# Side-chain swaps in a minibinder against a DUF4358 domain-containing protein

The surface that the binder covered on this DUF4358 domain-containing protein from Bacillaceae consisted of an exposed β-strand and a neighbouring aromatic patch bordered by lysines. All structures and binding effects here were computed, and would need experiments to confirm them.

Target: MRRKYVFTFLSFILLLMACTPEVEKETNKLLSSGVQYIGGQQNIINKLETLPIEYKNVRMIDLSLEEYKFVIIEPNFINNISKELVVQALQANYYLFFINVEDPRLIKEAFLHTGTIDDKKRDKIWAEQLYLEGNQLKSFIFSIEPNFDEELLEWLQYFDQYKVRNRE

Starting 71-residue binder: SLVLEEMIIEIIEFAASLVGETTEELVANAEIEVLEASEVVEGDVTIYTVELRVEYDGGIYVIILEITNGL

The two are predicted to dock like this:
């Protein structure tokens, strides 16, 4: 009887630890850069407004916003973004986060050279991040659960901590 | 190749972050399957693709890293 409750208790503690994703290195901001949100999901806007994050809700990547390097892009805005603008943003160290993508091949065909994503994977919702590391374009593509917006901030904080802040 | 091996490591590090664990924990306890590891030349561009399926603690994650030389 006591051994069963010990394992249950340990599992509960692990869940609690997984729910504390706060990355705070120094001051009063969760991210080292502001966020450009290209989308209309109210739940994402509400989340951005309630956190110590600088953000702007914009309709297009705005390279004049040099303090807003994290760009979150909803799929219905992808066709309005030119390849040239994406290249310029990446070269200026903007980090692009495409969310709620039903067909990640559309991003690759519009902005990237094609990789291999099987048609069978279209039954999923995808997230894709684009960034430059040296002279290499990197694309992380992964399946997400519905309502990925709850994990979106954790994703940004991970990237900020391990890829942005740890760069020289 | 060395590039594809480094990409596998990078995906595992990312997956560990997604599930809130260390890479050592994930390597020891996750079921990790390489679904693709390829190098494709299209014109003057080289594209490296690695796809992993990671199953950990009841969750299944499909993660693809694609690296394109030159932008």
């Amino acid at each position: 009887m006591r051994r069963k409750y010990v394992f249950t208790f340990l599992s509960f503690i692990l869940l609690l630890m997984a729910c504390t994703p706060e990355v705070e290195k120094e001051t009063n901001k969760l991210l080292s850069s502001g966020v450009q949100y290209i989308g209309g999901q109210q739940n994402i806007i509400n989340k951005l407004e309630t956190l110590p994050i600088e953000y702007k809700n914009v309709r297009m990547i705005d390279l004049s916003l040099e303090e807003y390097k994290f760009v979150i892009i909803e799929p219905n805005f992808i066709n309005n973004i030119s390849k040239e603008l994406v290249v310029q943003a990446l070269q200026a160290n903007y980090y692009l986060f495409f969310i709620n993508v039903e067909d990640p091949r559309l991003i690759k065909e519009a902005f990237l050279h094609t990789g291999t994503i099987d048609d069978k994977k279209r039954d999923k919702i995808w997230a894709e991040q684009l960034y430059l590391e040296g002279n290499q374009l990197k694309s992380f593509i992964f399946s997400i659960e519905p309502n990925f917006d709850e994990e979106l901030l954790e994703w940004l904080q991970y990237f900020d901590q391990y890829k942005v802040r740890n760069r020289e | 190749s060395l590039v594809l091996e480094e990409m596998i490591i990078e995906i595992i590090e990312f997956a560990a972050s997604l599930v809130g664990e260390t890479t050592e924990e994930l390597v020891a306890n996750a079921e990790i399957e390489v679904l693709e590891a390829s190098e494709v030349v299209e014109g003057d561009v080289t594209i490296y693709t690695v796809e992993l399926r990671v199953e950990y603690d009841g969750g299944i994650y499909v993660i693809i890293l694609e690296i394109t030389n030159g932008l």

The binder's third strand paired with the target's backbone from L137 to S143, while its first helix lay against target F140, F142, W155 and Y158. Each mutant was made from the template, meaning the best design so far, and compared with it. Swapped residues always belonged to the binder.

## L65G and T68I

In the third strand, L65 rested on target F140, and T68 paired with the backbone of target L137. The swaps were predicted to make binding far worse. G65 hardly reached the target, whereas I68 kept the pairing and added packing. Glycine probably left a gap and weakened the strand, although it was not tested alone.

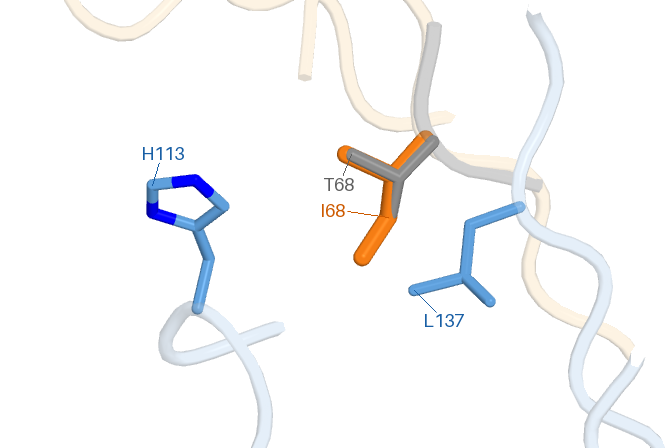
T68I beside target H113 and L137, with the old side chain gray, the new one orange and target residues blue. Throughout, dashed lines are the polar contacts of just the one model drawn; the text follows the consensus of the predictions, so the two can differ.

## I64P and G70S

Third-strand I64 touched target I117 and I141 and paired with the latter's backbone; loop residue G70 grazed target N135. Per the model, these swaps probably impaired recognition severely. The mutant could not be placed reliably. Proline lacks a backbone NH and fits strands poorly, so it likely disrupted the pairing.

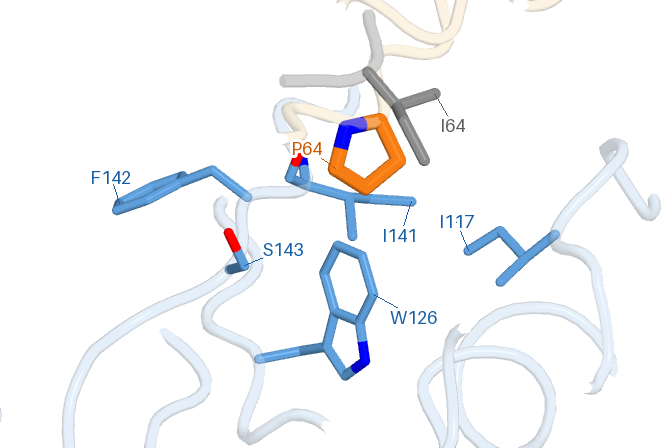
I64P overlaid on the template's pose, near target I117, W126 and I141.

## I63L and E66V

On the same strand, I63 contacted target F142, while E66 touched target T114 and hydrogen-bonded to the target backbone at G115 and S139. The computed hold was neither tighter nor looser. In a shifted pose, L63 still met F142 and V66 kept only the S139 pairing, suggesting that the glutamate side chain was dispensable here.

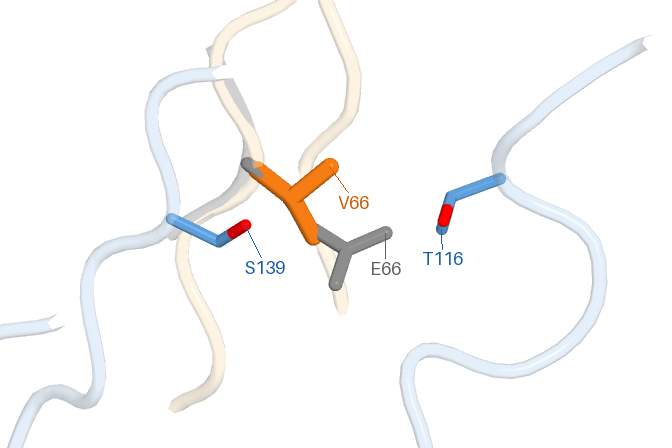
E66V beside target T116 and S139.

## E51W and N69Y

Second-strand E51 formed a salt bridge with target K121, and third-strand N69 hydrogen-bonded to target Q136. The mutant was predicted to bind about as well as the template. W51 lay against target I117, and Y69 both bonded to and leaned on Q136. New packing may have offset the lost bridge.

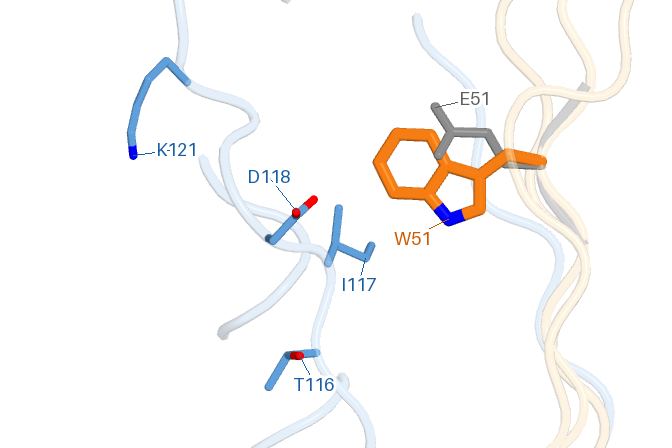
E51W near target I117 and K121.

## E51Q and L65W

E51 bridged to target K121, and L65 sat on target F140. According to the model, the pair probably impaired recognition. Q51 only brushed target I117. W65 retained F140, but binder E10 lost target K138 and F140, and binder L18 lost target F142. The bulky indole may have crowded the helix away.

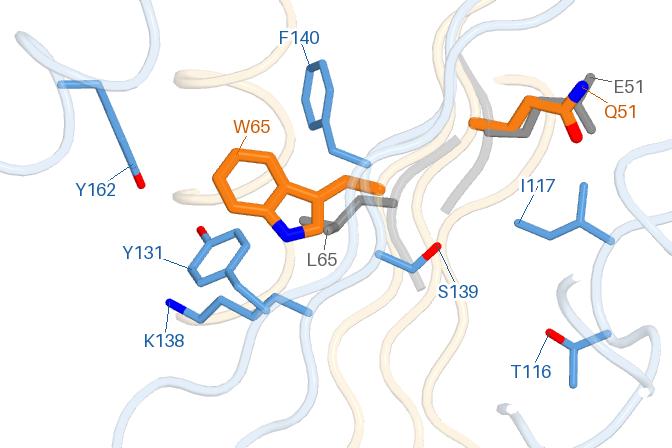
L65W and E51Q with target I117, Y131, K138 and F140.

## E42L and E51R

First-strand E42 skimmed target T114, while E51 paired with the charge of target K121. The modelled hold stayed about the same. L42 made no lasting contact, R51 scarcely met target I117 and D118, and binder V62 lost target W126 and S143. Tolerance of a reversed charge suggested that the K121 bridge mattered little.

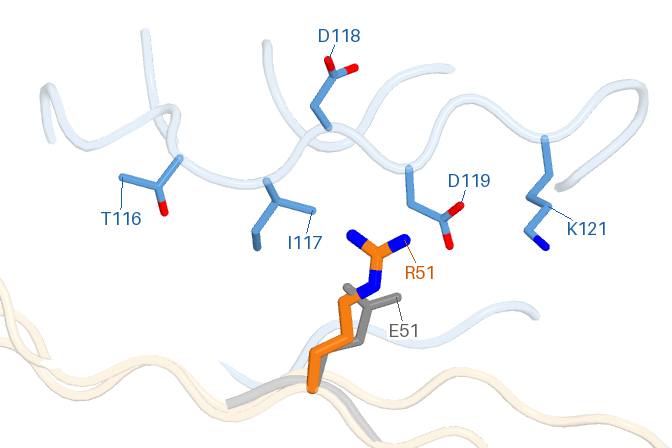
E51R near target I117, D118 and K121.

## I11W and S17Y

In the first helix, I11 lightly touched target F140 and S17 lay against target Y158. These swaps made predicted binding worse. The pose moved, and W11 found no stable partner, although Y17 packed against target E154 and Y158 and bonded to the E154 backbone. One or both rings may have been too large for the helix to sit as before.

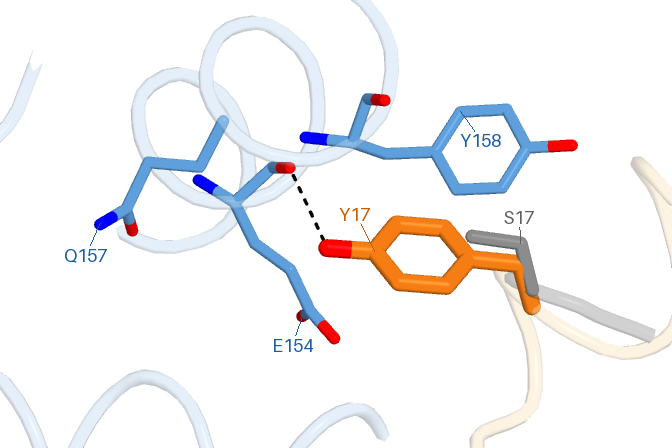
S17Y beside target E154, Q157 and Y158.

## E31D and L65R

First-strand E31 had no consistent target contact, and L65 rested on target F140. Per the model, the swaps probably enhanced recognition, and this mutant became the template. R65 packed against target K138 and F140 and hydrogen-bonded to target Y131 and the S139 backbone, while binder E10 lost K138 and F140.

Since D31 stayed out of contact, arginine was the likelier contributor. Its long stem can pack while its tip donates hydrogen bonds, which apparently outweighed repulsion from target K138 and K163.

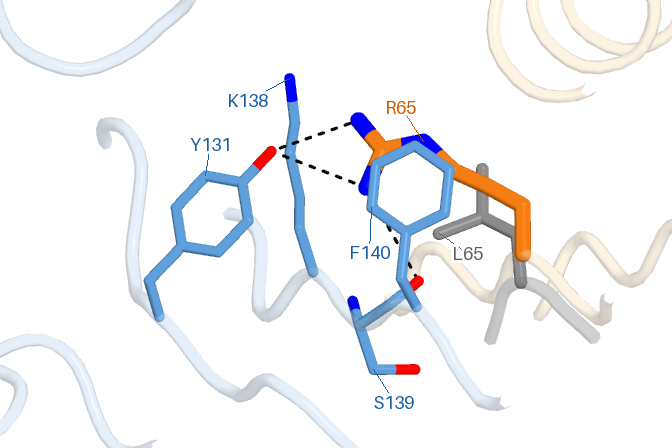
L65R among target Y131, K138, S139 and F140.

## E10L and R65W

First-helix E10 formed a salt bridge with target K163, and R65 bonded to target Y131 and S139. The computed hold became far looser. L10 touched target Y162, and W65 kept only target F140. Extra backbone pairing with target N135 apparently could not make up for the lost polar side-chain contacts.

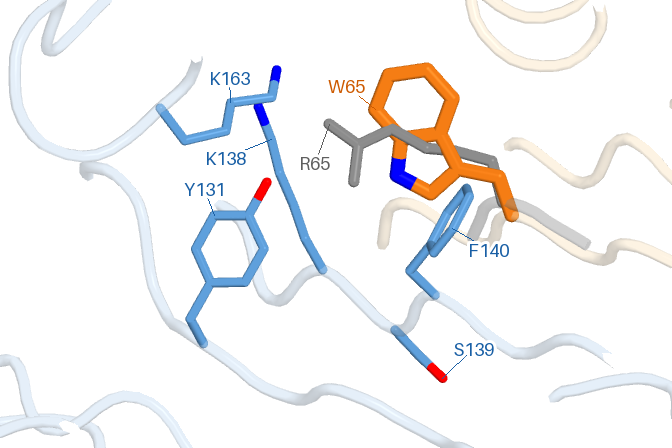
R65W near target Y131, K138, F140 and K163.

## E10Y and Y61Q

E10 bridged to target K163, while third-strand Y61 grazed target S143. The mutant was predicted to bind far worse. Q61 remained marginal, and Y10 settled against target F140, Y158 and Y162, but the bridge disappeared, as did binder R65's bond to target S139. Aromatic packing seemed a poor substitute for the charge.

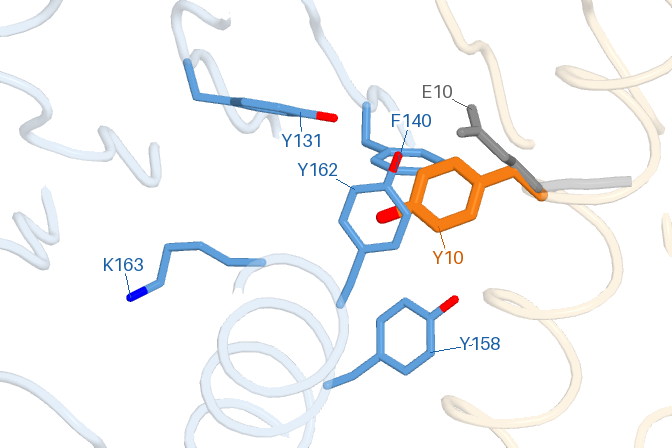
E10Y among target F140, Y158, Y162 and K163.

## E10S and E66K

E10 paired with target K163; in this template, E66 engaged target H113 and the target backbone at G115 and S139. The model indicated that recognition was probably greatly impaired. No dependable pose emerged, so contacts could not explain the result. A more positive binder may have suited this lysine-rich surface poorly.

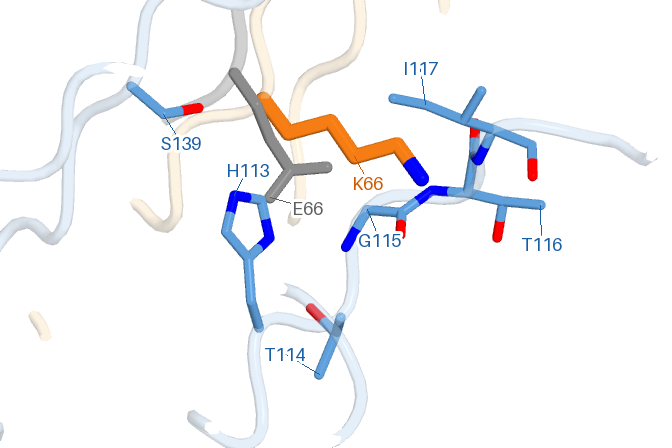
E66K overlaid on the template's pose, near target H113, G115 and S139.

## F14L and N69E

First-helix F14 nestled among target F140, F142, W155 and Y158, and N69 touched target Q136. The predicted hold was tighter, making this mutant the template. L14 kept the same aromatic partners, and E69 added a hydrogen bond to Q136. Binder E10, E13 and S17 gained contacts with target F140, Y158 and E154, respectively. The smaller leucine may have let the helix settle closer, though neither swap was isolated.

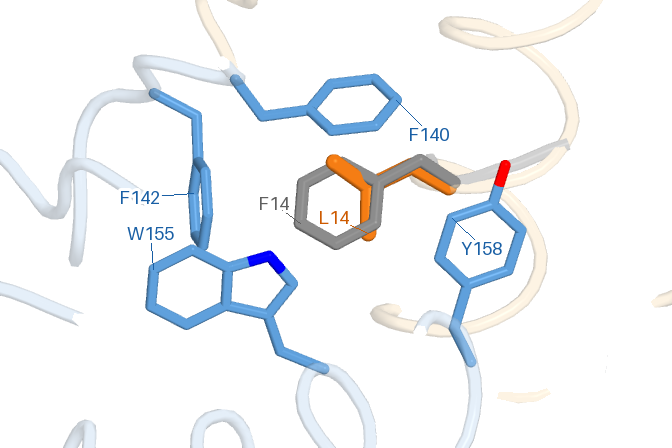
F14L among target F140, F142, W155 and Y158.

## E24Y and I60M

Second-helix E24 had no lasting target contact, and third-strand I60 brushed target S143 and E145. Together the swaps worsened computed binding. Y24 remained unengaged, while the M60 backbone bonded to target N135 in a shifted pose. The first helix lost target K163 and W155, a plausible cost, but why the binder moved was unclear.

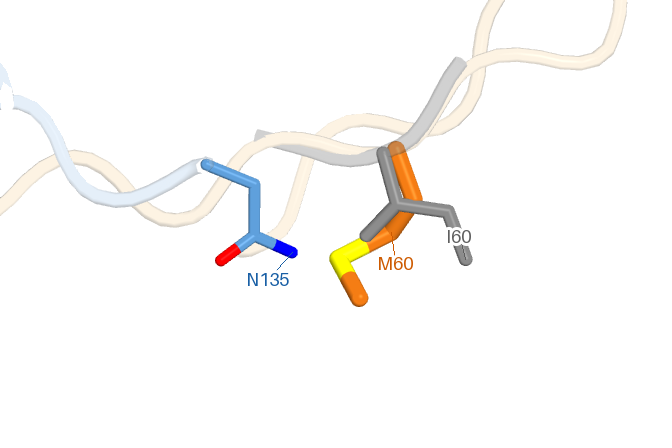
I60M beside target N135.

## I9P and E10N

In the first helix, I9 made no regular target contact, while E10 touched target F140 and bridged to target K163. Per the model, recognition probably suffered. N10 kept F140 and made a backbone bond to target Y158, but the bridge was gone. Binder L14 lost target W155, and R65 lost contacts with target K138 and S139. Helix distortion by proline, the missing charge, or both could have been responsible.

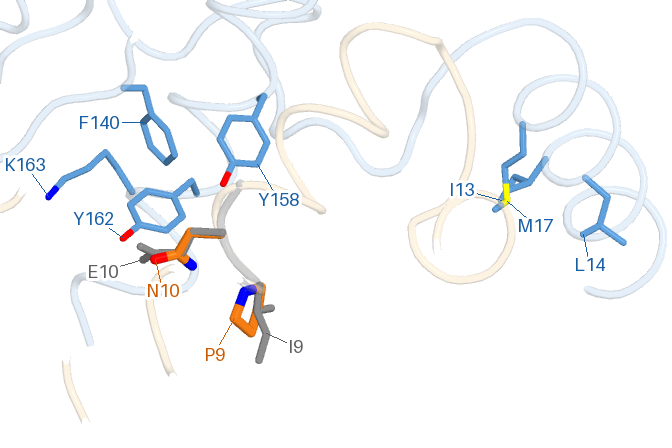
E10N and I9P with target F140, Y158, Y162 and K163.

## I11R and I67M

I11 just reached target F140, and third-strand I67 lay against target Q136 and K138. The expected hold was much looser. Without a trustworthy pose, the cause remained uncertain. Both isoleucines may have helped support the binder's fold beneath the interface.

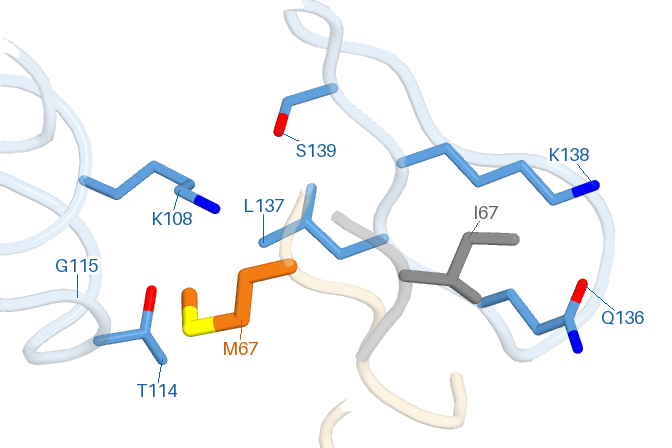
I67M overlaid on the template's pose, near target Q136, L137 and K138.

## E66D and I67T

E66 now bridged to target K108 and paired with target S139, while I67 contacted target Q136 and K138. The mutant was predicted to bind worse. D66 and T67 kept those partners, but the pose shifted, and the first helix traded target K163 and W155 for Y162 and R165. A shorter acid or a smaller, more polar residue at 67 may have altered how the binder sat.

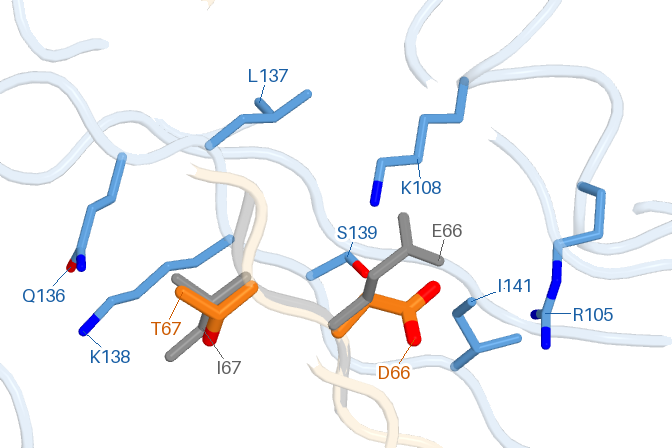
E66D and I67T near target K108, Q136, K138 and S139.

## F14L, E31D, L65R and N69E combined

The best design carried these four swaps. It was predicted to bind better than the starting binder, with a confidently modelled interface.

Final binder: SLVLEEMIIEIIELAASLVGETTEELVANADIEVLEASEVVEGDVTIYTVELRVEYDGGIYVIIREITEGL

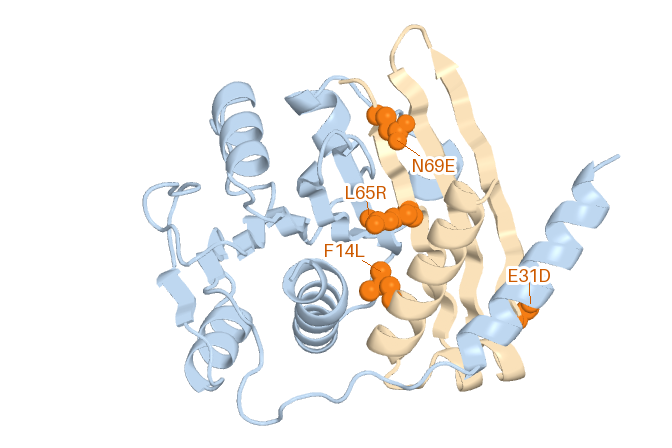
The final complex, with the target pale blue, the binder pale orange and the side chains changed from the start as orange spheres.

The predictions favored an intact binder strand from V62 to T68, paired with the target's backbone and carrying hydrophobic side chains at 63, 64 and 67. At binder position 65 they favored arginine, which both covered target F140 and bonded to target Y131. Glutamate at 69 offered a hydrogen bond to target Q136. In the helix, the preferred arrangement was an acid at 10 facing target K163, leucines at 14 and 18 on the aromatic patch, and a small residue at 17. Binder position 51 tolerated very different side chains.

The predictions disfavored proline or glycine in the middle of the pairing strand, tryptophan at 65, bulky replacements at 11 and loss of the acid at 10. Because swaps always came in pairs, these preferences for single positions remained inferences.